# Mutating an antibody Fv against a Persephonella phage-related protein

A lysine stood out at this site, projecting from a helix beside a patch of leucines, isoleucines and valine, where it offered both a positive charge and a long aliphatic stem. The target was a phage-related protein from Persephonella, possibly a single domain of it.

Target sequence: MAEILVLTDDKVYRLYILDSVVKDIDKLKDKRSIKSIKIGIGRLAERIPNKPEQWESIKGCENLFELKIKPYRLACYVKGMDILILHIWRVQKNMSKQKRVDIEKACRIAKEVKDEFEKLVRGI

Starting Fv: VH: QVQLVQSGAEVKKPGASVKVSCKASGYTLTFQVVHWVRQAPGQRLEWMGWIYVYNGETKYSQKFQGRVTITRDTSASTAYMELSSLRSEDTAVYYCAGSNSFLPLLTSMSYWGQGTLVTVSS VL: DIQMTQSPSTLSASVGDRVTITCRASQSIDDDLAWYQQKPGKAPKLLIYDASSLQSGVPSRFSGSGSGTEFTLTISSLQPDDFATYYCQQVYDEPATFGQGTKVEIK

This is the structural model for those sequences.
């Protein structure tokens, strides 16, 4: 089971991330992509974006949203002021089946970590 | 209230080594990049390298490659910089600095330690 | 290495003056530029990040602009607390080089 890591605890939102997502971002090796993702996550700690091209609920998955950092998406589980980043994927043109696979994976991960995450949030 | 507290001033002879510590309080270092920056008297700030605390990955300025070692102790929320084969031109104030950033990425430095004067004299 | 060149090296100004400091990079660094204030015996203090974003707790009289190779720090109305040395820094690529500094002195 992937480990839940505390990302920030001194901002408007408390951010958490799965260690698997950290490893996936690390594999990118492209500094510009990593920087874009980091900036987008940093902004999320201060405010949830108010534009659908930046932030959108994931249909069929309770409390799950996608943060859009072109060409990447991050699946975010939101519980009040606590946000868990649990999956990242690259959006590819003409690959609607791949998008559905990644959304289904995010939903599955969310179900797997929900209880642990909510316990961690309460124990804080 | 983030604080970076560095170890005290040091006087060294040429050829010796110095190890400066940088202890964080008020926030978690786990996903921080800790930079080391020095400033010789009357000179500009000079970037030496960084460490990504989570996995211990480092990058060093080519100028210091082979002489500088940056390490961390995650349980103590502390980073270290060791500079070996000291010369008189290494006399400087050494700073640690970090930012609210979770990936091993070069960013601006939001938090600074108070500085550690290292004097190298014969 | 990316060279950072500030101008002027020294600037004399009076309280209330509008102060402008420029910073030039030897290659494009997009907006990966920070500005710092440093007073004697003290650590640098971050003023501006990403070329134009004001750091929390920094007075609004400080502003930054520019992208690519040319950047400007502006103090709209100089205050007594603003007499210090100012450094730009690129954070585009390692080594994260600083400019040589601009000392702002009382006239």
């Amino acid at each position: 089971m992937a480990e839940i890591l505390v990302l920030t605890d001194d901002k408007v939102y408390r951010l958490y991330i799965l260690d698997s997502v950290v490893k996936d971002i690390d594999k990118l090796k492209d500094k510009r992509s990593i920087k874009s993702i980091k900036i987008g996550i940093g902004r999320l700690a201060e405010r949830i974006p108010n534009k659908p091209e930046q932030w959108e609920s994931i249909k069929g998955c309770e409390n799950l949203f996608e943060l859009k950092i072109k060409p990447y998406r991050l699946a975010c589980y939101v519980k009040g002021m606590d946000i868990l980043i649990l999956h990242i994927w690259r959006v590819q043109k003409n690959m609607s089946k791949q998008k559905r696979v990644d959304i289904e994976k995010a939903c599955r991960i969310a179900k797997e970590v929900k209880d642990e995450f909510e316990k961690l949030v309460r124990g804080i | 209230q983030v604080q970076l507290v560095q170890s005290g001033a040091e006087v060294k002879k040429p050829g010796a080594s110095v190890k400066v510590s940088c202890k964080a309080s008020g926030y978690t270092l786990t996903f921080q990049v800790v930079h080391w920056v020095r400033q010789a008297p009357g000179q500009r700030l000079e970037w030496m390298g960084w460490i990504y605390v989570y996995n211990g990955e480092t990058k060093y300025s080519q100028k210091f490659q082979g002489r500088v070692t940056i390490t961390r102790d995650t349980s103590a929320s502390t980073a270290y910089m060791e500079l070996s084969s000291l010369r008189s031109e290494d006399t400087a104030v050494y700073y640690c600095a970090g930012s609210n950033s979770f990936l091993p990425l070069l960013t601006s430095m939001s938090y600074w330690g108070q500085g550690t004067l290292v004097t190298v004299s014969s | 290495d990316i060279q950072m060149t500030q101008s002027p090296s020294t600037l004399s100004a009076s309280v209330g003056d509008r102060v402008t400091i420029t910073c030039r990079a030897s290659q494009s660094i997009d907006d990966d530029l920070a500005w710092y204030q440093q007073k004697p015996g003290k650590a640098p203090k971050l003023l501006i990040y990403d070329a134009s974003s004001l750091q929390s707790g920094v007075p609004s009289r400080f502003s930054g602009s520019g992208s690519g190779t040319e950047f400007t720090l502006t103090i709209s109305s100089l205050q007594p607390d603003d007499f210090a040395t100012y450094y730009c820094q690129q954070v585009y690529d390692e080594p994260a080089t600083f400019g040589q500094g601009t000392k702002v002195e009382i006239k």

Numbering runs sequentially along each chain. Binder residues are marked heavy or light, and unmarked residues belong to the target. All structures and binding changes came from computational prediction, not from experiments.

In the starting model, that lysine, K38, met CDR-H3. Heavy F31, Y54 and F102 covered the hydrophobic patch of L5, L7, I17, V22 and I41, while light-chain carboxylates paired with K31, R32 and K35.

## 1. Heavy Y52N, heavy N100Q and light D32H

These three mutations made a poorer predicted binder, and the starting Fv remained the working design. Heavy Y52 (CDR-H2) had only grazed V22, and heavy N100 (CDR-H3) had only grazed K11, but light D32 (CDR-L1) had formed salt bridges with R32 and K35. A mostly neutral histidine would replace those poorly. The variant could not be placed reliably, however, and no mutation could be singled out.

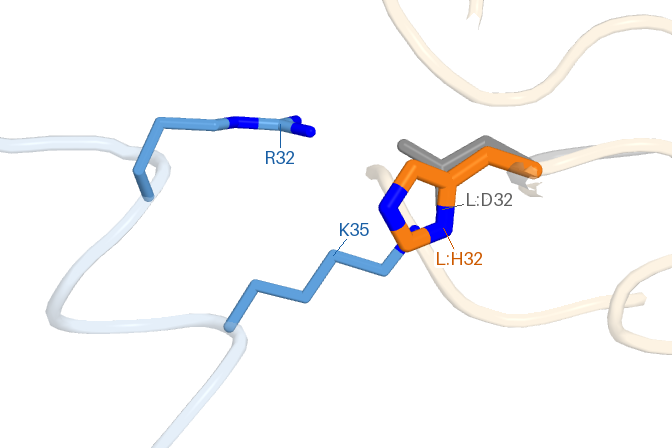
Light D32H near target R32 and K35, with the variant overlaid on the earlier pose (old side chain gray, new one orange, target residues blue). Throughout, dashed lines are the polar contacts of just the one model drawn; a bond that most other predictions lack is treated as absent in the text.

## 2. Heavy T30D, E57K and L106F

The variant was a better predicted binder and became the working design. Heavy L106 in CDR-H3 had made no steady contact, whereas phenylalanine lay against K31, I34, K35 and K38, with a backbone hydrogen bond to K38. Lysine stems can make a good bed for an aromatic ring.

Heavy E57K in CDR-H2 removed a negative charge near D26, and the new heavy D30 in CDR-H1 brushed V6. Nearby, heavy L29 gained packing on V6, while heavy L103 and L105 gave up some of theirs. Any of the three mutations could have contributed.

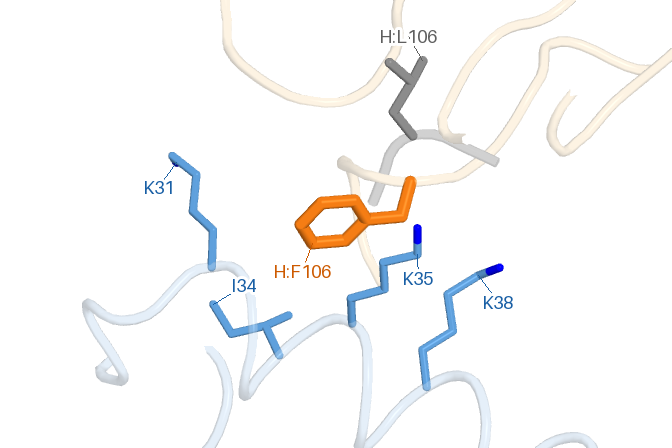
Heavy L106F with target K31, I34, K35 and K38.

## 3. Heavy F106L

Restoring leucine alone gave a poorer predicted binder, so phenylalanine stayed. The broad contact with the helix shrank to a slight touch on K31, and the pose shifted. Heavy F102, L103 and L105 picked up other packing, apparently too little to compensate. This isolated the ring as a contributor to the previous gain.

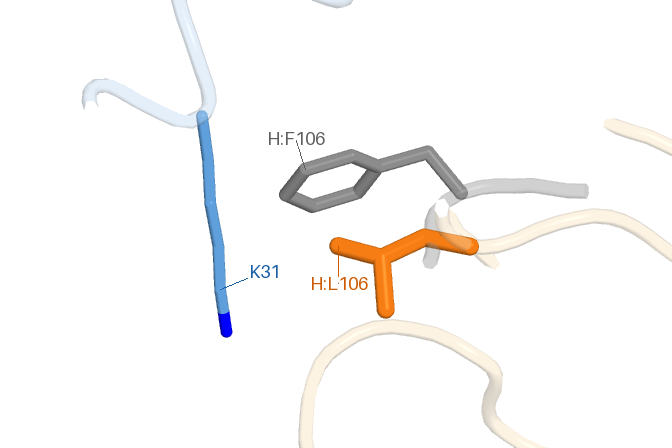
Heavy F106L near target K31, with the earlier binder overlaid on the new pose.

## 4. Heavy T107Q

With this CDR-H3 mutation the Fv was a poorer predicted binder, and it was set aside. Threonine had made only marginal contact with K38, and the glutamine variant had no dependable pose. So small a contact did not explain the result; the branched threonine may have helped shape the loop.

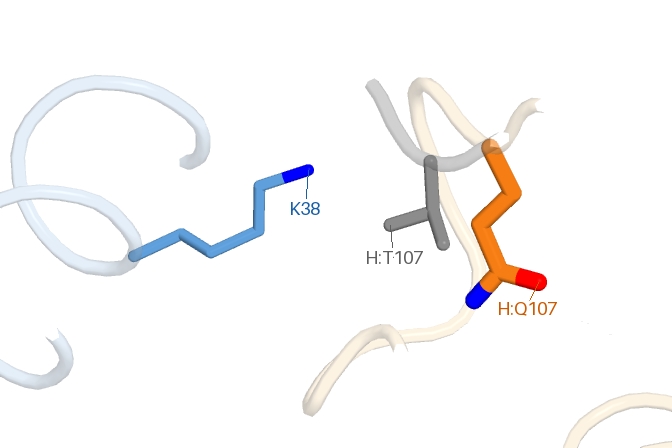
Heavy T107Q near target K38.

## 5. Heavy L29N

Asparagine at this CDR-H1 position produced a better predicted binder and was carried forward. Leucine had rested on V6, T8 and D9, while asparagine kept only V6, and light D32 lost its packing on K35. Heavy D30, however, gained a backbone-to-backbone hydrogen bond with V6. The smaller, polar residue may have let the loop settle against the target strand.

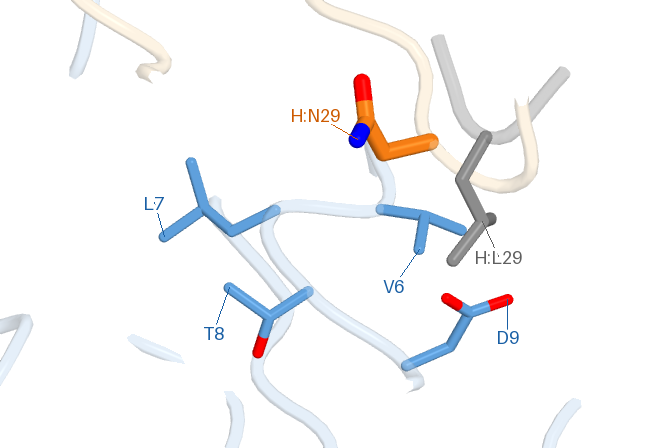
Heavy L29N with target V6, L7, T8 and D9.

## 6. Heavy D30N, Y54F and S101I

The result was about as good a predicted binder as the working design, which was retained. Heavy N30 lacked the aspartate's packing on L5 and hydrogen bonds to V6, and heavy T28 lost its bond to D9. Conversely, heavy F54 in CDR-H2 added D19 and K23 to the tyrosine's contacts with L5 and V22. Heavy I101 in CDR-H3 packed on K38, which serine had hardly reached, and light D50 formed a salt bridge with that lysine. Gains and losses may have cancelled.

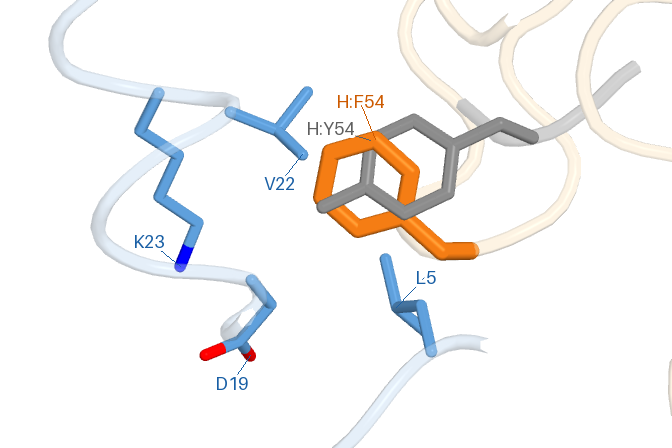
Heavy Y54F with target L5, D19, V22 and K23.

## 7. Heavy F31Y, heavy L103R and light D93S

A far poorer predicted binder came from this combination, and it was dropped. No reliable pose emerged, and each mutation was a plausible cause. Heavy F31 (CDR-H1) had nestled among L5, V6, L7, I17 and V22, where a hydroxyl could be costly to bury. Heavy L103 (CDR-H3) had leaned on K38, which would tend to repel arginine. Serine could not reproduce the salt bridge from light D93 (CDR-L3) to K31.

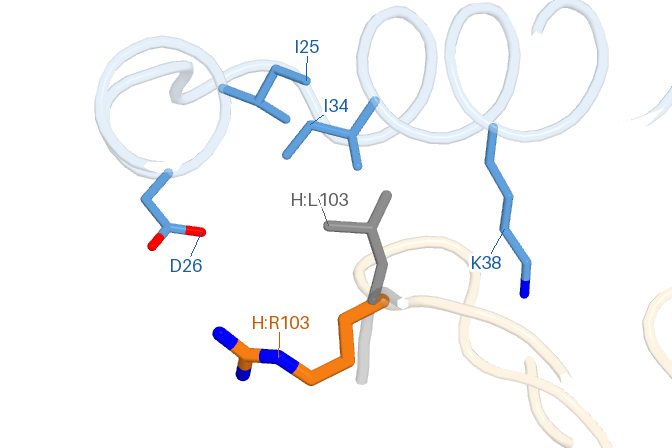
Heavy L103R near target I25, D26, I34 and K38, with the variant overlaid on the earlier pose.

## 8. Heavy L105M

Methionine left the Fv neither a better nor a poorer predicted binder, and leucine was kept. This CDR-H3 leucine had skimmed K31 and K38, whereas methionine packed on I34. The position seemed to tolerate another hydrophobic side chain without profiting from the added contact.

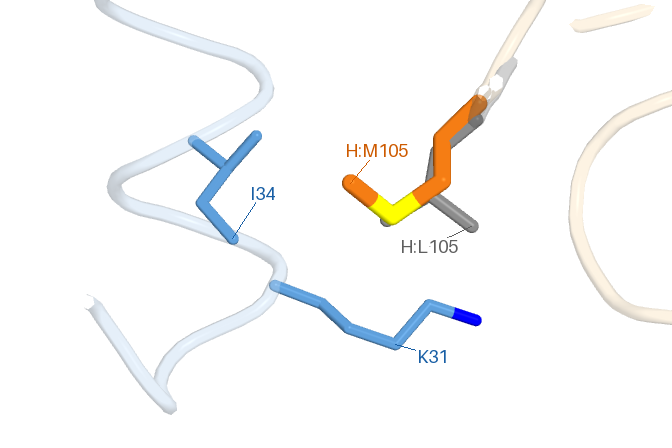
Heavy L105M with target K31 and I34.

## 9. Heavy L103I

This mutation yielded a better predicted binder and joined the working design. Leucine had packed on K38, and isoleucine held that contact while also reaching I34. Moving the branch closer to the backbone probably gave a snugger hydrophobic fit against the helix.

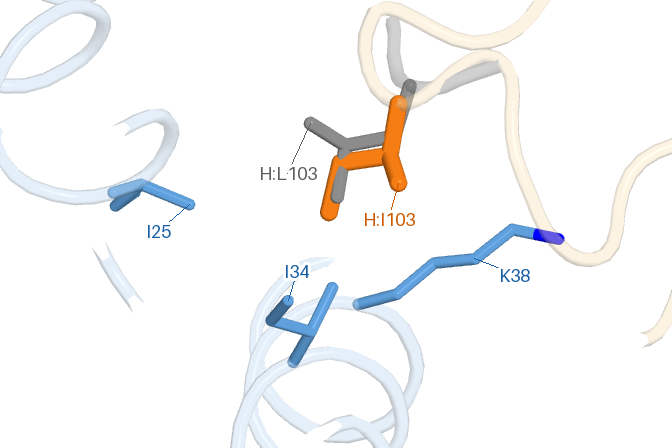
Heavy L103I with target I25, I34 and K38.

## 10. Heavy F106L

Tried in the updated background, the reversion was a far poorer predicted binder, and phenylalanine again stayed. Heavy F106 had covered K31, I34 and K35 and made a backbone hydrogen bond to K38. With leucine, the placement became uncertain, suggesting that the interface had come to rely more heavily on the ring.

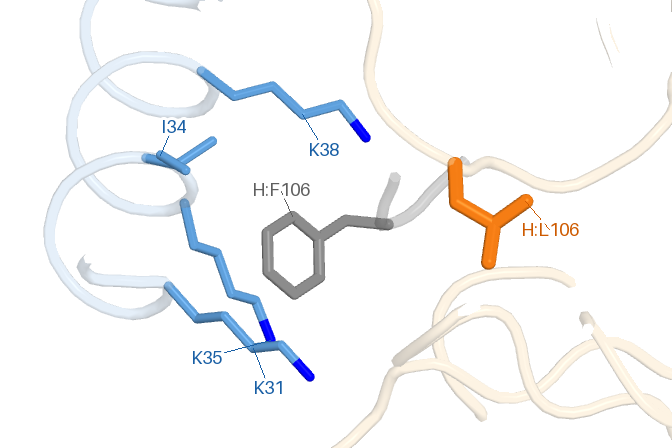
Heavy F106L near target K31, I34, K35 and K38, with the variant overlaid on the earlier pose.

## 11. Heavy Y54L

Leucine here made the Fv a far poorer predicted binder and was not kept. Tyrosine had spanned L5 and V22, but leucine reached only L5. In CDR-H1, heavy D30 lost its backbone bond with V6 and heavy T28 its bond to D9, despite extra packing by heavy F102 and F106. Since phenylalanine had been tolerated in variant 6, albeit alongside other mutations, the ring probably mattered more than the hydroxyl.

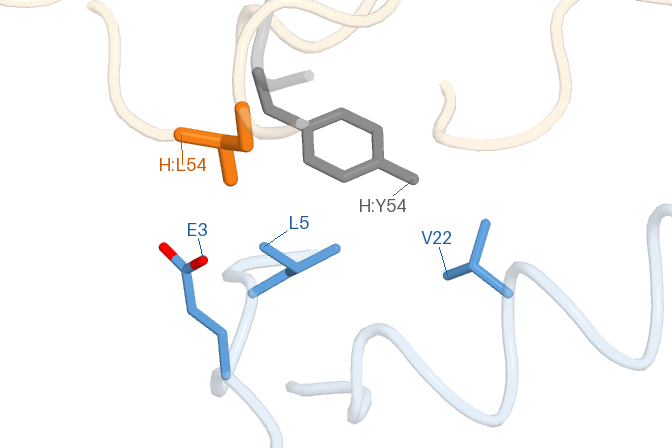
Heavy Y54L with target E3, L5 and V22.

## 12. Heavy D30L, K57L and F106W

Together these gave a far poorer predicted binder, leaving the working design unchanged. Heavy D30 had been hydrogen-bonded to the V6 backbone, and heavy F106 had fitted along the helix, while heavy K57 had no lasting contact. Leucine at heavy 30 offered no side-chain hydrogen bond, and tryptophan may have been too bulky. Without a trustworthy pose or separate tests, these remained guesses.

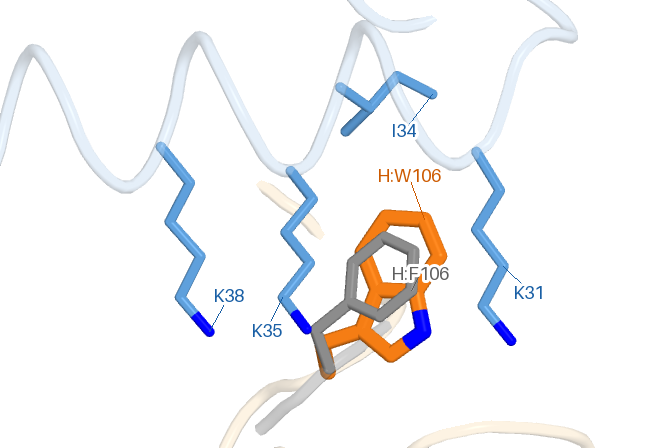
Heavy F106W near target K31, I34, K35 and K38.

## 13. Heavy L105E

The glutamate variant was a far poorer predicted binder and was discarded. Leucine had only brushed K38. Glutamate made a backbone hydrogen bond to it but no salt bridge, and light Y92 lost a backbone bond to K31. Given that methionine had been tolerated, the likely cost was an unpaired charge near hydrophobic I34.

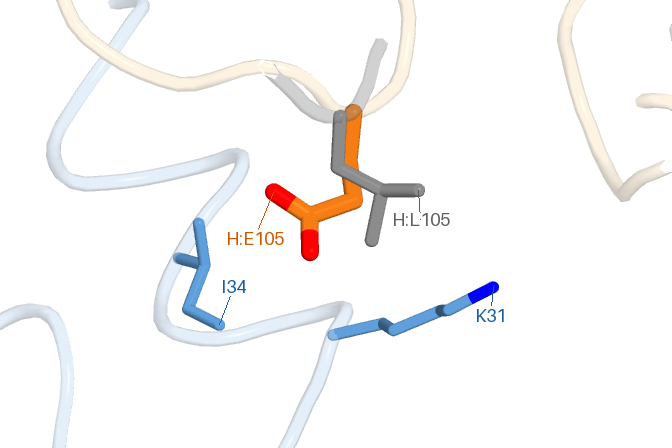
Heavy L105E with target K31 and I34.

## 14. Light D93R

Reversing this charge resulted in a far poorer predicted binder, so aspartate remained. Light D93 had formed a salt bridge with K31, and the arginine variant found no convincing pose. Attraction had probably turned into repulsion. Variant 7 had also removed this carboxylate, but here its position was tested alone.

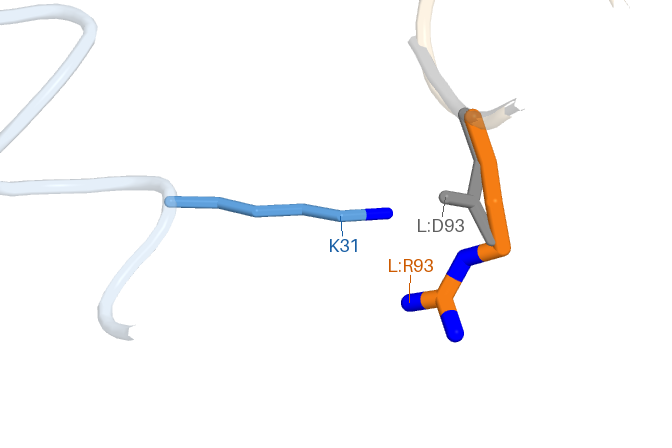
Light D93R near target K31, with the variant overlaid on the earlier pose.

## 15. Heavy Y52R

Arginine in CDR-H2 made a better predicted binder and was adopted. Tyrosine had no steady contact, whereas arginine packed on V22 and formed a salt bridge with D26. Heavy Y54 gained packing and a hydrogen bond with D19, and heavy K57 settled against D26, although light Y92 lost its backbone bond to K31. A long, positive side chain appeared to suit this acidic edge of the hydrophobic patch.

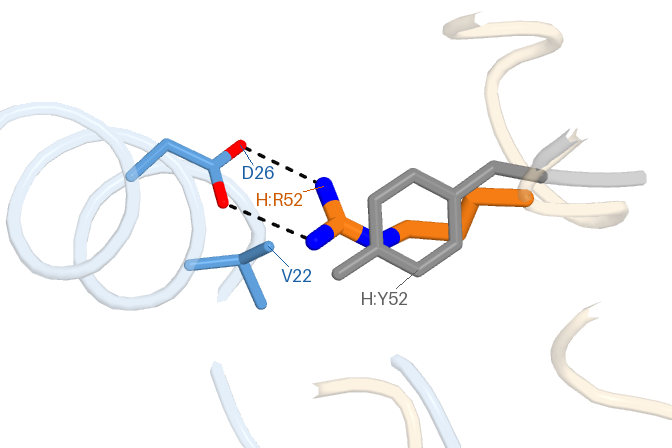
Heavy Y52R with target V22 and D26.

## The resulting design

Variant 15 was the best overall, a far better predicted binder than the starting Fv, with a confidently modelled interface. It carried heavy L29N, T30D, Y52R, E57K, L103I and L106F, with the light chain unchanged.

Final Fv: VH: QVQLVQSGAEVKKPGASVKVSCKASGYTNDFQVVHWVRQAPGQRLEWMGWIRVYNGKTKYSQKFQGRVTITRDTSASTAYMELSSLRSEDTAVYYCAGSNSFIPLFTSMSYWGQGTLVTVSS VL: DIQMTQSPSTLSASVGDRVTITCRASQSIDDDLAWYQQKPGKAPKLLIYDASSLQSGVPSRFSGSGSGTEFTLTISSLQPDDFATYYCQQVYDEPATFGQGTKVEIK

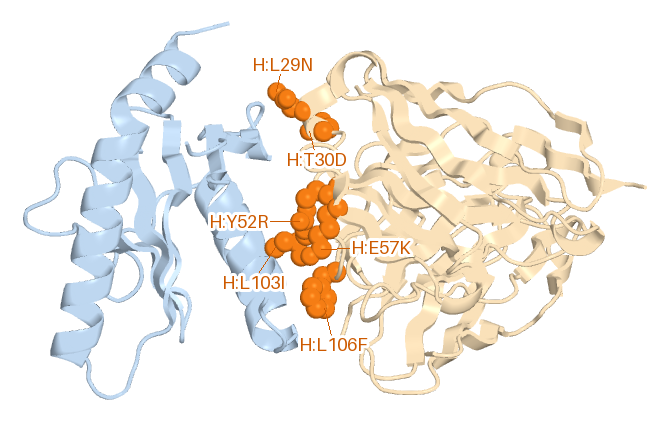
The whole final complex, with the target pale blue, the binder pale orange and side chains that differ from the start shown as orange spheres.

## What this target wants from a binder

The predictions favored hydrophobic packing bordered by matched charges. The helix carrying K31, I34, K35 and K38 was best served by phenylalanine at heavy 106 and isoleucine at heavy 103. The neighboring patch took aromatic rings, with heavy Y54 on L5 and V22, and heavy F102, never mutated, across L7, I17, V22, I25 and I41.

Around that core, the models favored arginine at heavy 52 for D26 and a carboxylate at light 93 for K31, while light D31 and D32 paired with K35. Along the strand, asparagine suited heavy 29, finally touching V6 and hydrogen-bonding to D9. Heavy D30 was less clearly useful, as it ended near the like charge of D10.

The predictions argued against replacing the rings at heavy 54 or 106 with leucine, putting glutamine at heavy 107 or glutamate at heavy 105, and facing K31 with a positive charge.